Student: What is the target?

Tutor: Nucleoside 2-deoxyribosyltransferase, an enzyme that transfers deoxyribose between nucleobases.

Student: Here is the target sequence: MTLRLYLAGPDVFRPESIAHGEALKALCAEFGFIGLYPLDNAIAPQADGPATAEEIYRQNIALIDLADAVLANVADFRGHEPDSGTCFEIGYAIARGKDVWCYHVPAAPLLAQVPNTNGNDADGWAVEDFGLPRNLMIACSCHLVVGDARACLERMRVHYA

And here is the starting design, a 91-residue minibinder: GKLSKKELAFVRKEVKKLRKEFNDVLKEFLEAGGDPNDKFLKDLAKDVKELEKELKKALKNNEEKEKIYKLYLQMYQTVKNAKAYSNAKSQ

Modelled complex:
């Protein structure tokens, strides 16, 4: 069976999310992988917003369970952190024994990314100082790629060859 | 749980639609000048064949609906990826 990659990230919030999903799947195919994009599932109309959210959650979990690995966009999203939904999906995938490959990882360590004075942010909270480009839970559990999805897929093709 | 007789008939119809969609993707790819020996589409054709066989068996035996839905989702995603790939190659 062809290897399947769950395409995690805030990409589903893009104005042209459907076209972006088609492009990501085509890119995965260029490297011999099947891309599982969250918006690909048929979602039946639901009675209300919470019911719709529950169905999306279940479908995304089902896609991660089908995947052999995760390709995760960990770019800053609404702050100095990756999308929280993506972080949840990474944690779930790791618990299920899936390889997780992160792209759009900043080159700089967190201390250089987050505004701080002597390692403390404006609210007095300490900024993580392990020389890692993302929170240690992500940086220690995942393959990290400074670069775009293509750069990440190039490394994955070598790894799974 | 198990699917009802009506639900089984619906899923069988959807599986036929996915098979036809995949065959149409291959036909359109070749008509657009695509390589008939394209490795990726040959791999996906093998995957679709295996998934369809497993899905037809699970439907015939009325296996657990979670298993049937997982097999269907795999076939669905494989067909959609073939379509995305074929469209990208057509420029």

Where does it sit?

Tutor: The binder's second helix lies by the target's M1 and T2 and the stretch from A29 to I34. Its third helix crosses the target's L63, L66, strand residues I34 to L36, and K25. Every structure and binding effect here is a computer's prediction, not a measurement.

Student: Do F to Q at position 40 and L to M at position 51, both in the second helix, hold the target more firmly than the starting design does?

Tutor: No, far less firmly, by prediction. The binder's F40 rests against the target's A29, G32 and F33, and its L51 against the target's M1. The mutant has no reliable placement. Trading a ring for a polar amide could be costly, but the two replacements can't be separated.

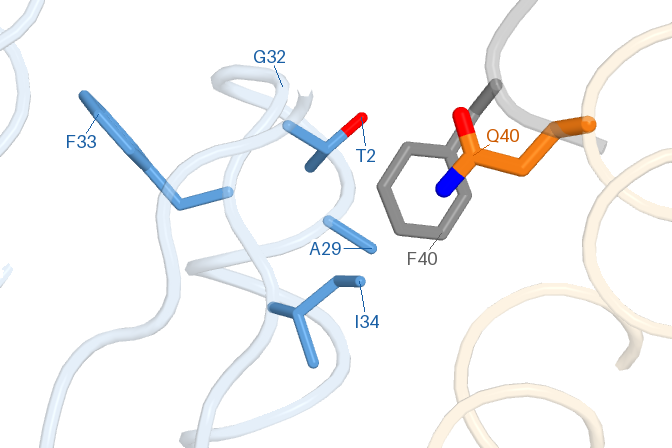
F to Q at position 40 beside the target's A29, G32 and F33, with the old side chain gray, the new one orange and target residues blue. These views use one predicted model apiece and draw its polar contacts as dashes; the text counts only contacts that most of the models share.

Student: Rate Q to E at position 74, in the third helix, for affinity.

Tutor: Strongly negative, most likely. Q74 lies against the target's L66, and with glutamate no dependable complex emerges. The shapes are similar, so a charge beside that leucine may be the trouble.

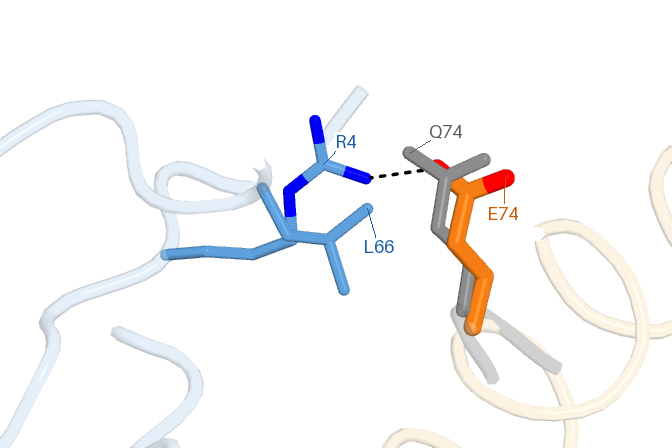
Q to E at position 74, with the target's R4 and L66.

Student: Is F to L at position 40, alone, an upgrade?

Tutor: No, it's a large predicted downgrade, and the binding arrangement becomes uncertain. Leucine is still hydrophobic, but perhaps can't cover the target's A29, G32 and F33 as a flat ring does.

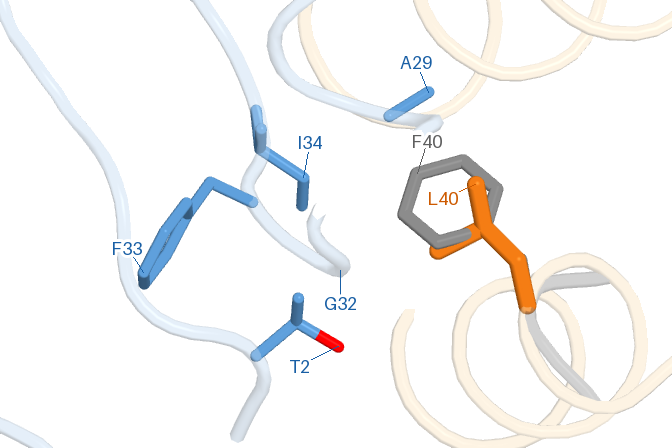
F to L at position 40, laid onto the earlier design's pose, near the target's A29, G32 and F33.

Student: Does K to G at position 70 tighten the hold?

Tutor: No, the expected hold is much looser, with no trustworthy fit. K70 leans on the target's L66. Glycine removes that side chain and tends to destabilize helices, and either could matter.

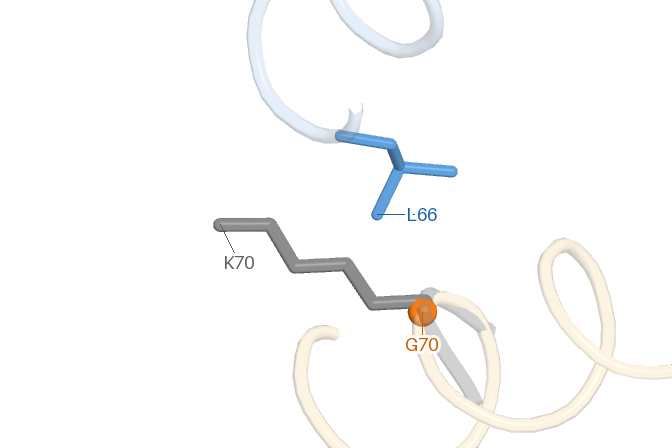
K to G at position 70, laid onto the earlier design's pose, with the target's L66.

Student: How would you rate E to R at position 50 with L to M at position 73?

Tutor: Very negative, most likely. The binder's E50 only grazes the target's M1, while its L73 sits against the target's L63 and L66. The mutant finds no convincing position, and the charge reversal, the altered packing or both could be responsible.

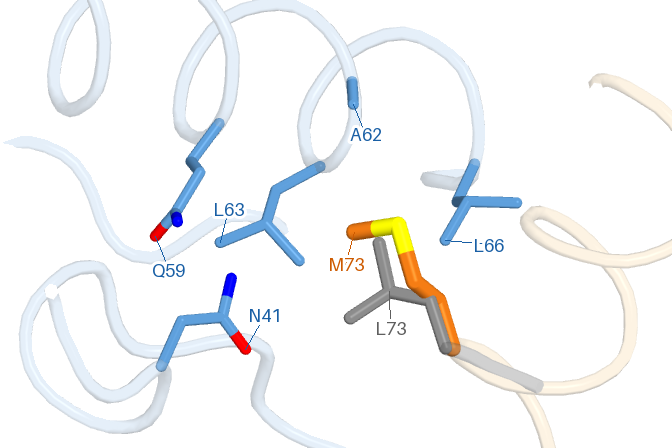
L to M at position 73, with the target's A62, L63 and L66.

Student: Is F to M at position 40 an upgrade?

Tutor: No, it's a steep computed downgrade, again without a credible placement. Like leucine, flexible methionine fails to stand in for the ring at the target's A29, G32 and F33, suggesting that shape matters as well as hydrophobicity.

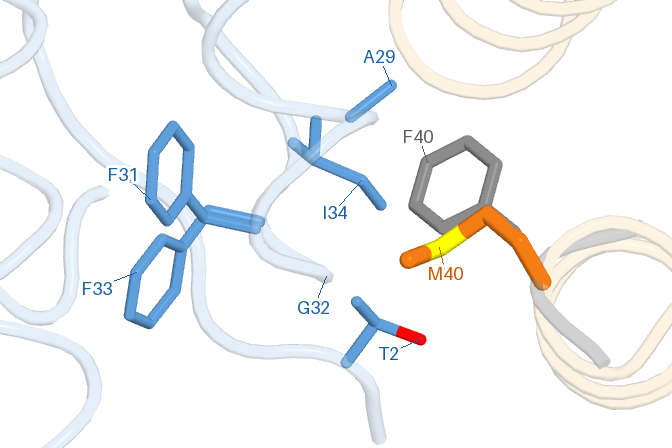
F to M at position 40, laid onto the earlier design's pose, near the target's A29, G32 and F33.

Student: Is the target bound more firmly with F to L at position 40 plus L to Y at position 51?

Tutor: No, far less firmly in the prediction, and how the two meet is unresolved. Leucine at 40 already does this alone, so we learn little about tyrosine facing the target's M1, except that it brings no rescue.

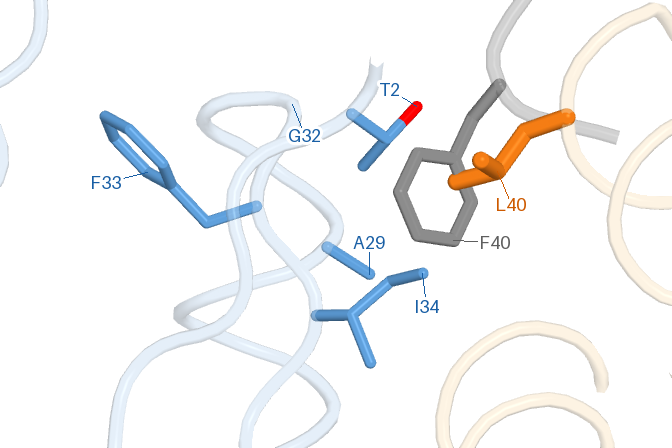
F to L at position 40, with the target's A29, G32, F33 and I34.

Student: Rate D to E at position 47.

Tutor: Sharply negative, most likely. D47 touches the target's M1 and hydrogen-bonds to T2, including its backbone. Glutamate instead forms a salt bridge with the target's R4, and the binder shifts. It gains contacts with the target's L39 and Y37, but its F40, L44 and L51 lose the target's F33, T2 and M1, respectively. One extra carbon apparently spoils the alignment.

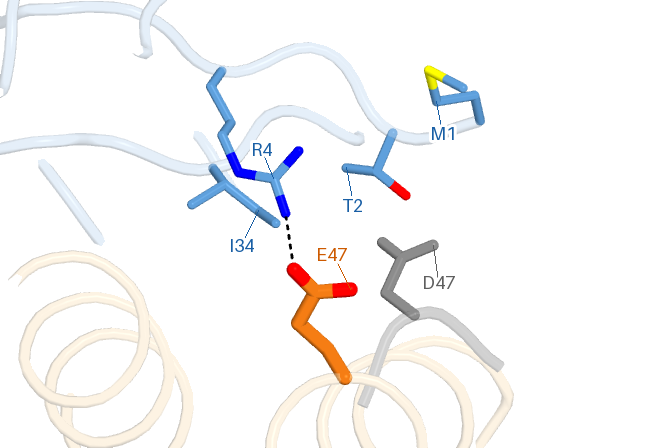
D to E at position 47, with the target's M1, T2 and R4.

Student: Is D to A at position 43, in the second helix, an upgrade?

Tutor: Yes, it's a predicted upgrade, and this mutant becomes the best design so far. Both side chains merely brush the target's T2, and the binder's L44 loses its T2 contact, so contacts don't explain the gain. Alanine's preference for helices might contribute.

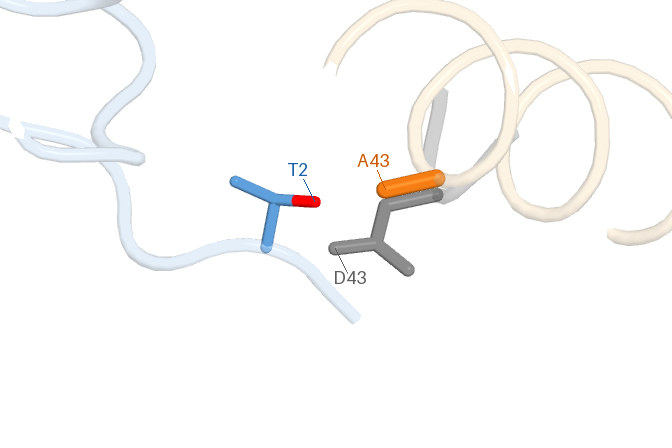
D to A at position 43, beside the target's T2.

Student: With that carried forward, does Q to S at position 77 bind more firmly?

Tutor: No, less firmly, as modelled. Q77 nestles against the target's L36 and L63, whereas serine only skims R4, I34, L36 and L66. It seems too short to fill the space.

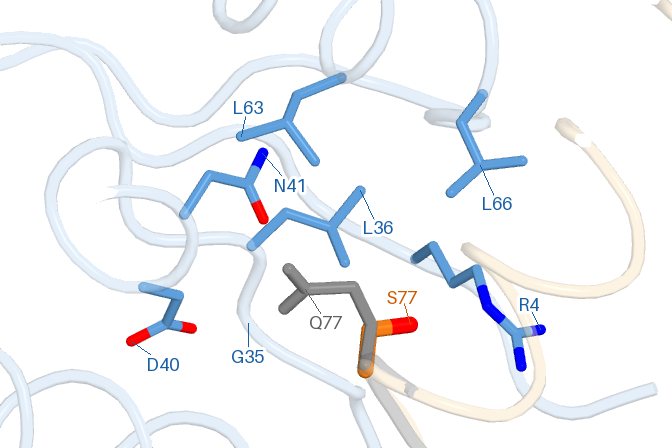
Q to S at position 77, with the target's L36, L63 and L66.

Student: Rate L to H at position 44 together with Q to Y at position 74.

Tutor: Heavily negative, most likely. The binder's L44 meets the target's I34, and its Q74 meets L66. The mutant has no well-defined fit. Either new ring could crowd its neighbors, but neither can be singled out.

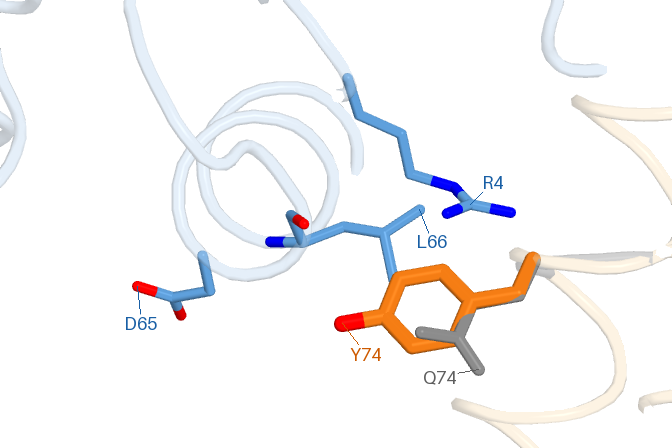
Q to Y at position 74, laid onto the earlier design's pose, with the target's R4, D65 and L66.

Student: Is Q to M at position 77 an upgrade?

Tutor: Yes, a computed upgrade, and it is kept in the best design so far. Methionine retains the target's L36 and L63 and adds its D40. The binder's L44 regains the target's T2, though its T78 loses a hydrogen bond to R4. A long nonpolar chain plausibly suits those leucines better than an amide.

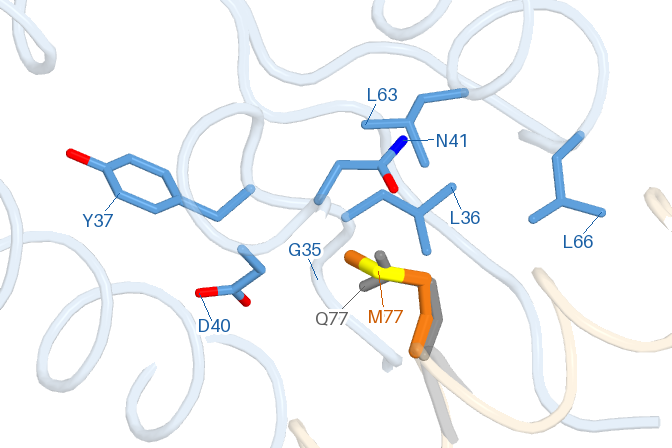
Q to M at position 77, with the target's L36, D40 and L63.

Student: Does L to F at position 73 bind more firmly than the best design so far?

Tutor: No, predicted binding is much weaker. L73 now contacts the target's A62, L63 and L66; phenylalanine keeps only L66 and picks up N41. The binder moves, its Y76 losing a hydrogen bond to the target's D40 backbone, its N81 leaving K25 and its L44 leaving T2. The rigid ring probably fits poorly.

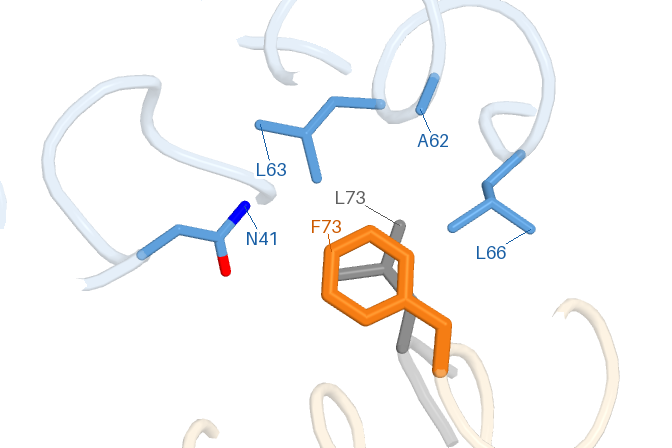
L to F at position 73, with the target's N41, A62, L63 and L66.

Student: Rate L to R at position 73 combined with N to S at position 81.

Tutor: Positive, most likely, and both join the best design so far. Arginine keeps the target's A62, L63 and L66, presumably using its hydrocarbon stem. Serine keeps the target's I34 but gives up asparagine's contacts with K25 and G35, including a backbone hydrogen bond. The binder's T78 also gains I34. The credit belongs to the pair, since neither appears alone.

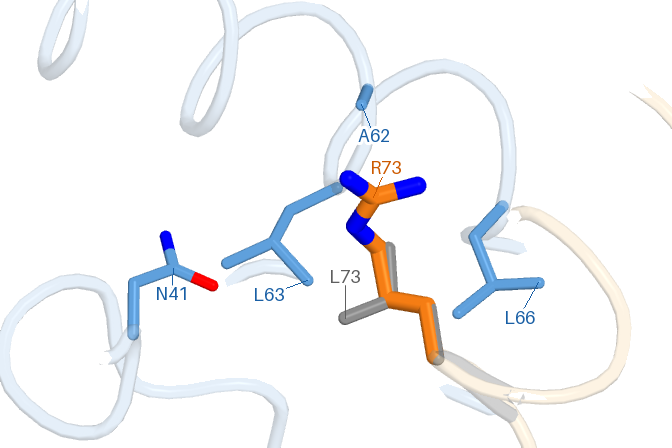
L to R at position 73, with the target's A62, L63 and L66.

Student: Is L to I at position 51 an upgrade?

Tutor: No, it's a sideways move in predicted binding, so leucine stays. Both lie against the target's M1, which seems to accept either branching pattern.

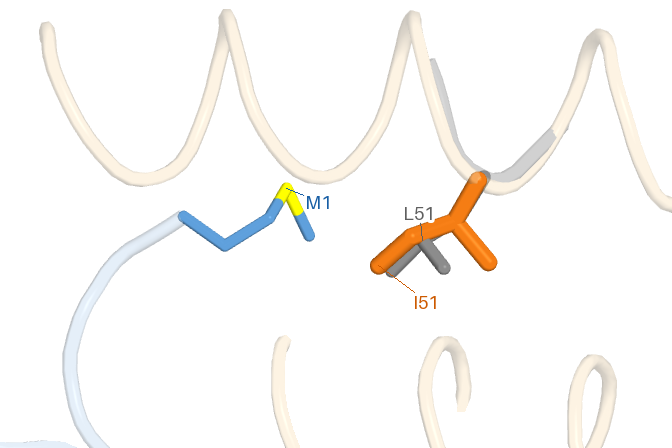
L to I at position 51, beside the target's M1.

Student: Does K to R at position 70 strengthen the hold?

Tutor: No, the modelled hold is about as firm, and lysine stays. Arginine has only a glancing contact with the target's L66, so close packing there may be dispensable if a long, positive, helix-friendly residue remains.

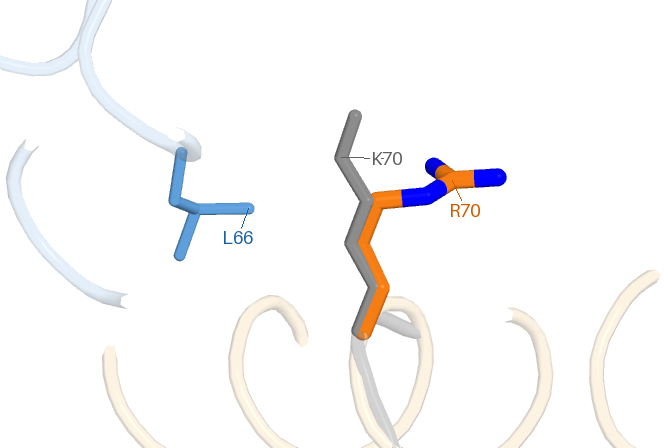
K to R at position 70, beside the target's L66.

Student: Rate M to V at position 77.

Tutor: Negative, most likely. Valine keeps the target's L36 but loses its D40 and L63. The binder's Q74 also loses contact with the target's R4, and its Y76 loses the bond to the D40 backbone. As with serine, reach appears to be lacking.

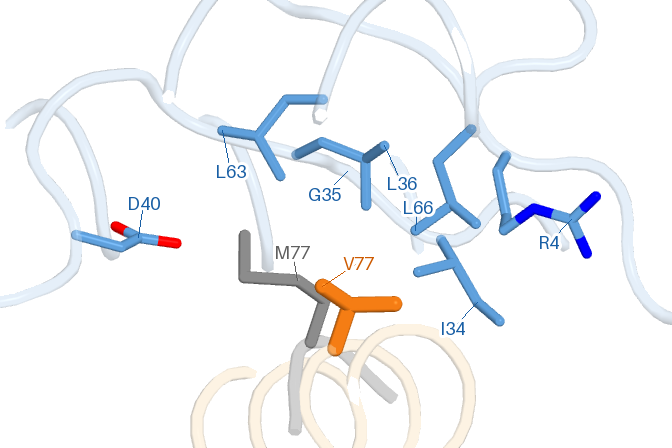
M to V at position 77, with the target's L36, D40 and L63.

Student: Is F to W at position 40 with K to V at position 80 an upgrade?

Tutor: No, it's a major predicted downgrade, with no reliable complex. Tryptophan may be too large for phenylalanine's spot on the target's A29, G32 and F33. However, the binder's K80, which lightly touches the target's K25 and D40, changes too, so the cause is unclear.

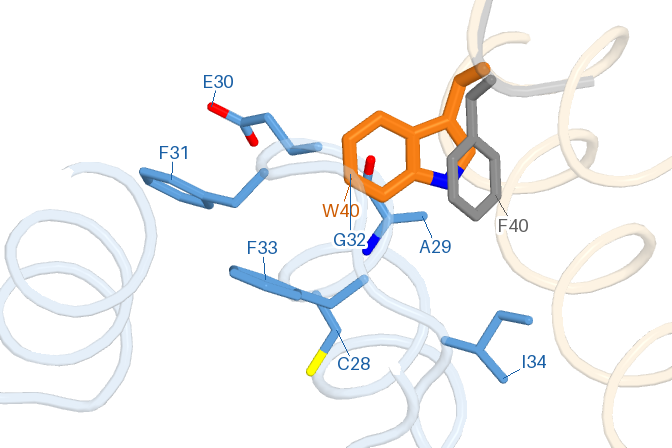
F to W at position 40, laid onto the earlier design's pose, near the target's A29, G32 and F33.

Student: Which design is best overall?

Tutor: The one carrying D to A at position 43, L to R at position 73, Q to M at position 77 and N to S at position 81. It is predicted to bind far better than the start, with a confidently modelled interface.

Its sequence is: GKLSKKELAFVRKEVKKLRKEFNDVLKEFLEAGGDPNDKFLKALAKDVKELEKELKKALKNNEEKEKIYKLYRQMYMTVKSAKAYSNAKSQ

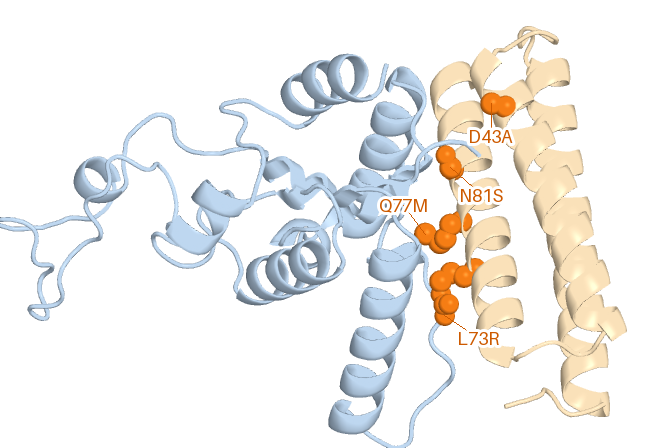
The final complex, with the target pale blue, the binder pale orange and the side chains that differ from the start as orange spheres.

Student: So what does this target want from a binder?

Tutor: On the second helix, the predictions favor phenylalanine at 40 against the target's A29, G32 and F33, and a short aspartate at 47 bonding to T2. Leucine at 44 covers the target's I34, leucine or isoleucine at 51 meets M1, and alanine is preferred to aspartate at 43.

On the third helix, they favor long, nonpolar methionine at 77 against the target's L36 and L63, and arginine at 73 across A62, L63 and L66, paired with serine at 81. They support keeping neutral glutamine at 74 and lysine or arginine at 70, while the binder's Y76 bonds to the target's D40 backbone.

They weigh against leucine or methionine at 40, glutamate at 47 or 74, glycine at 70, phenylalanine at 73 and short side chains at 77.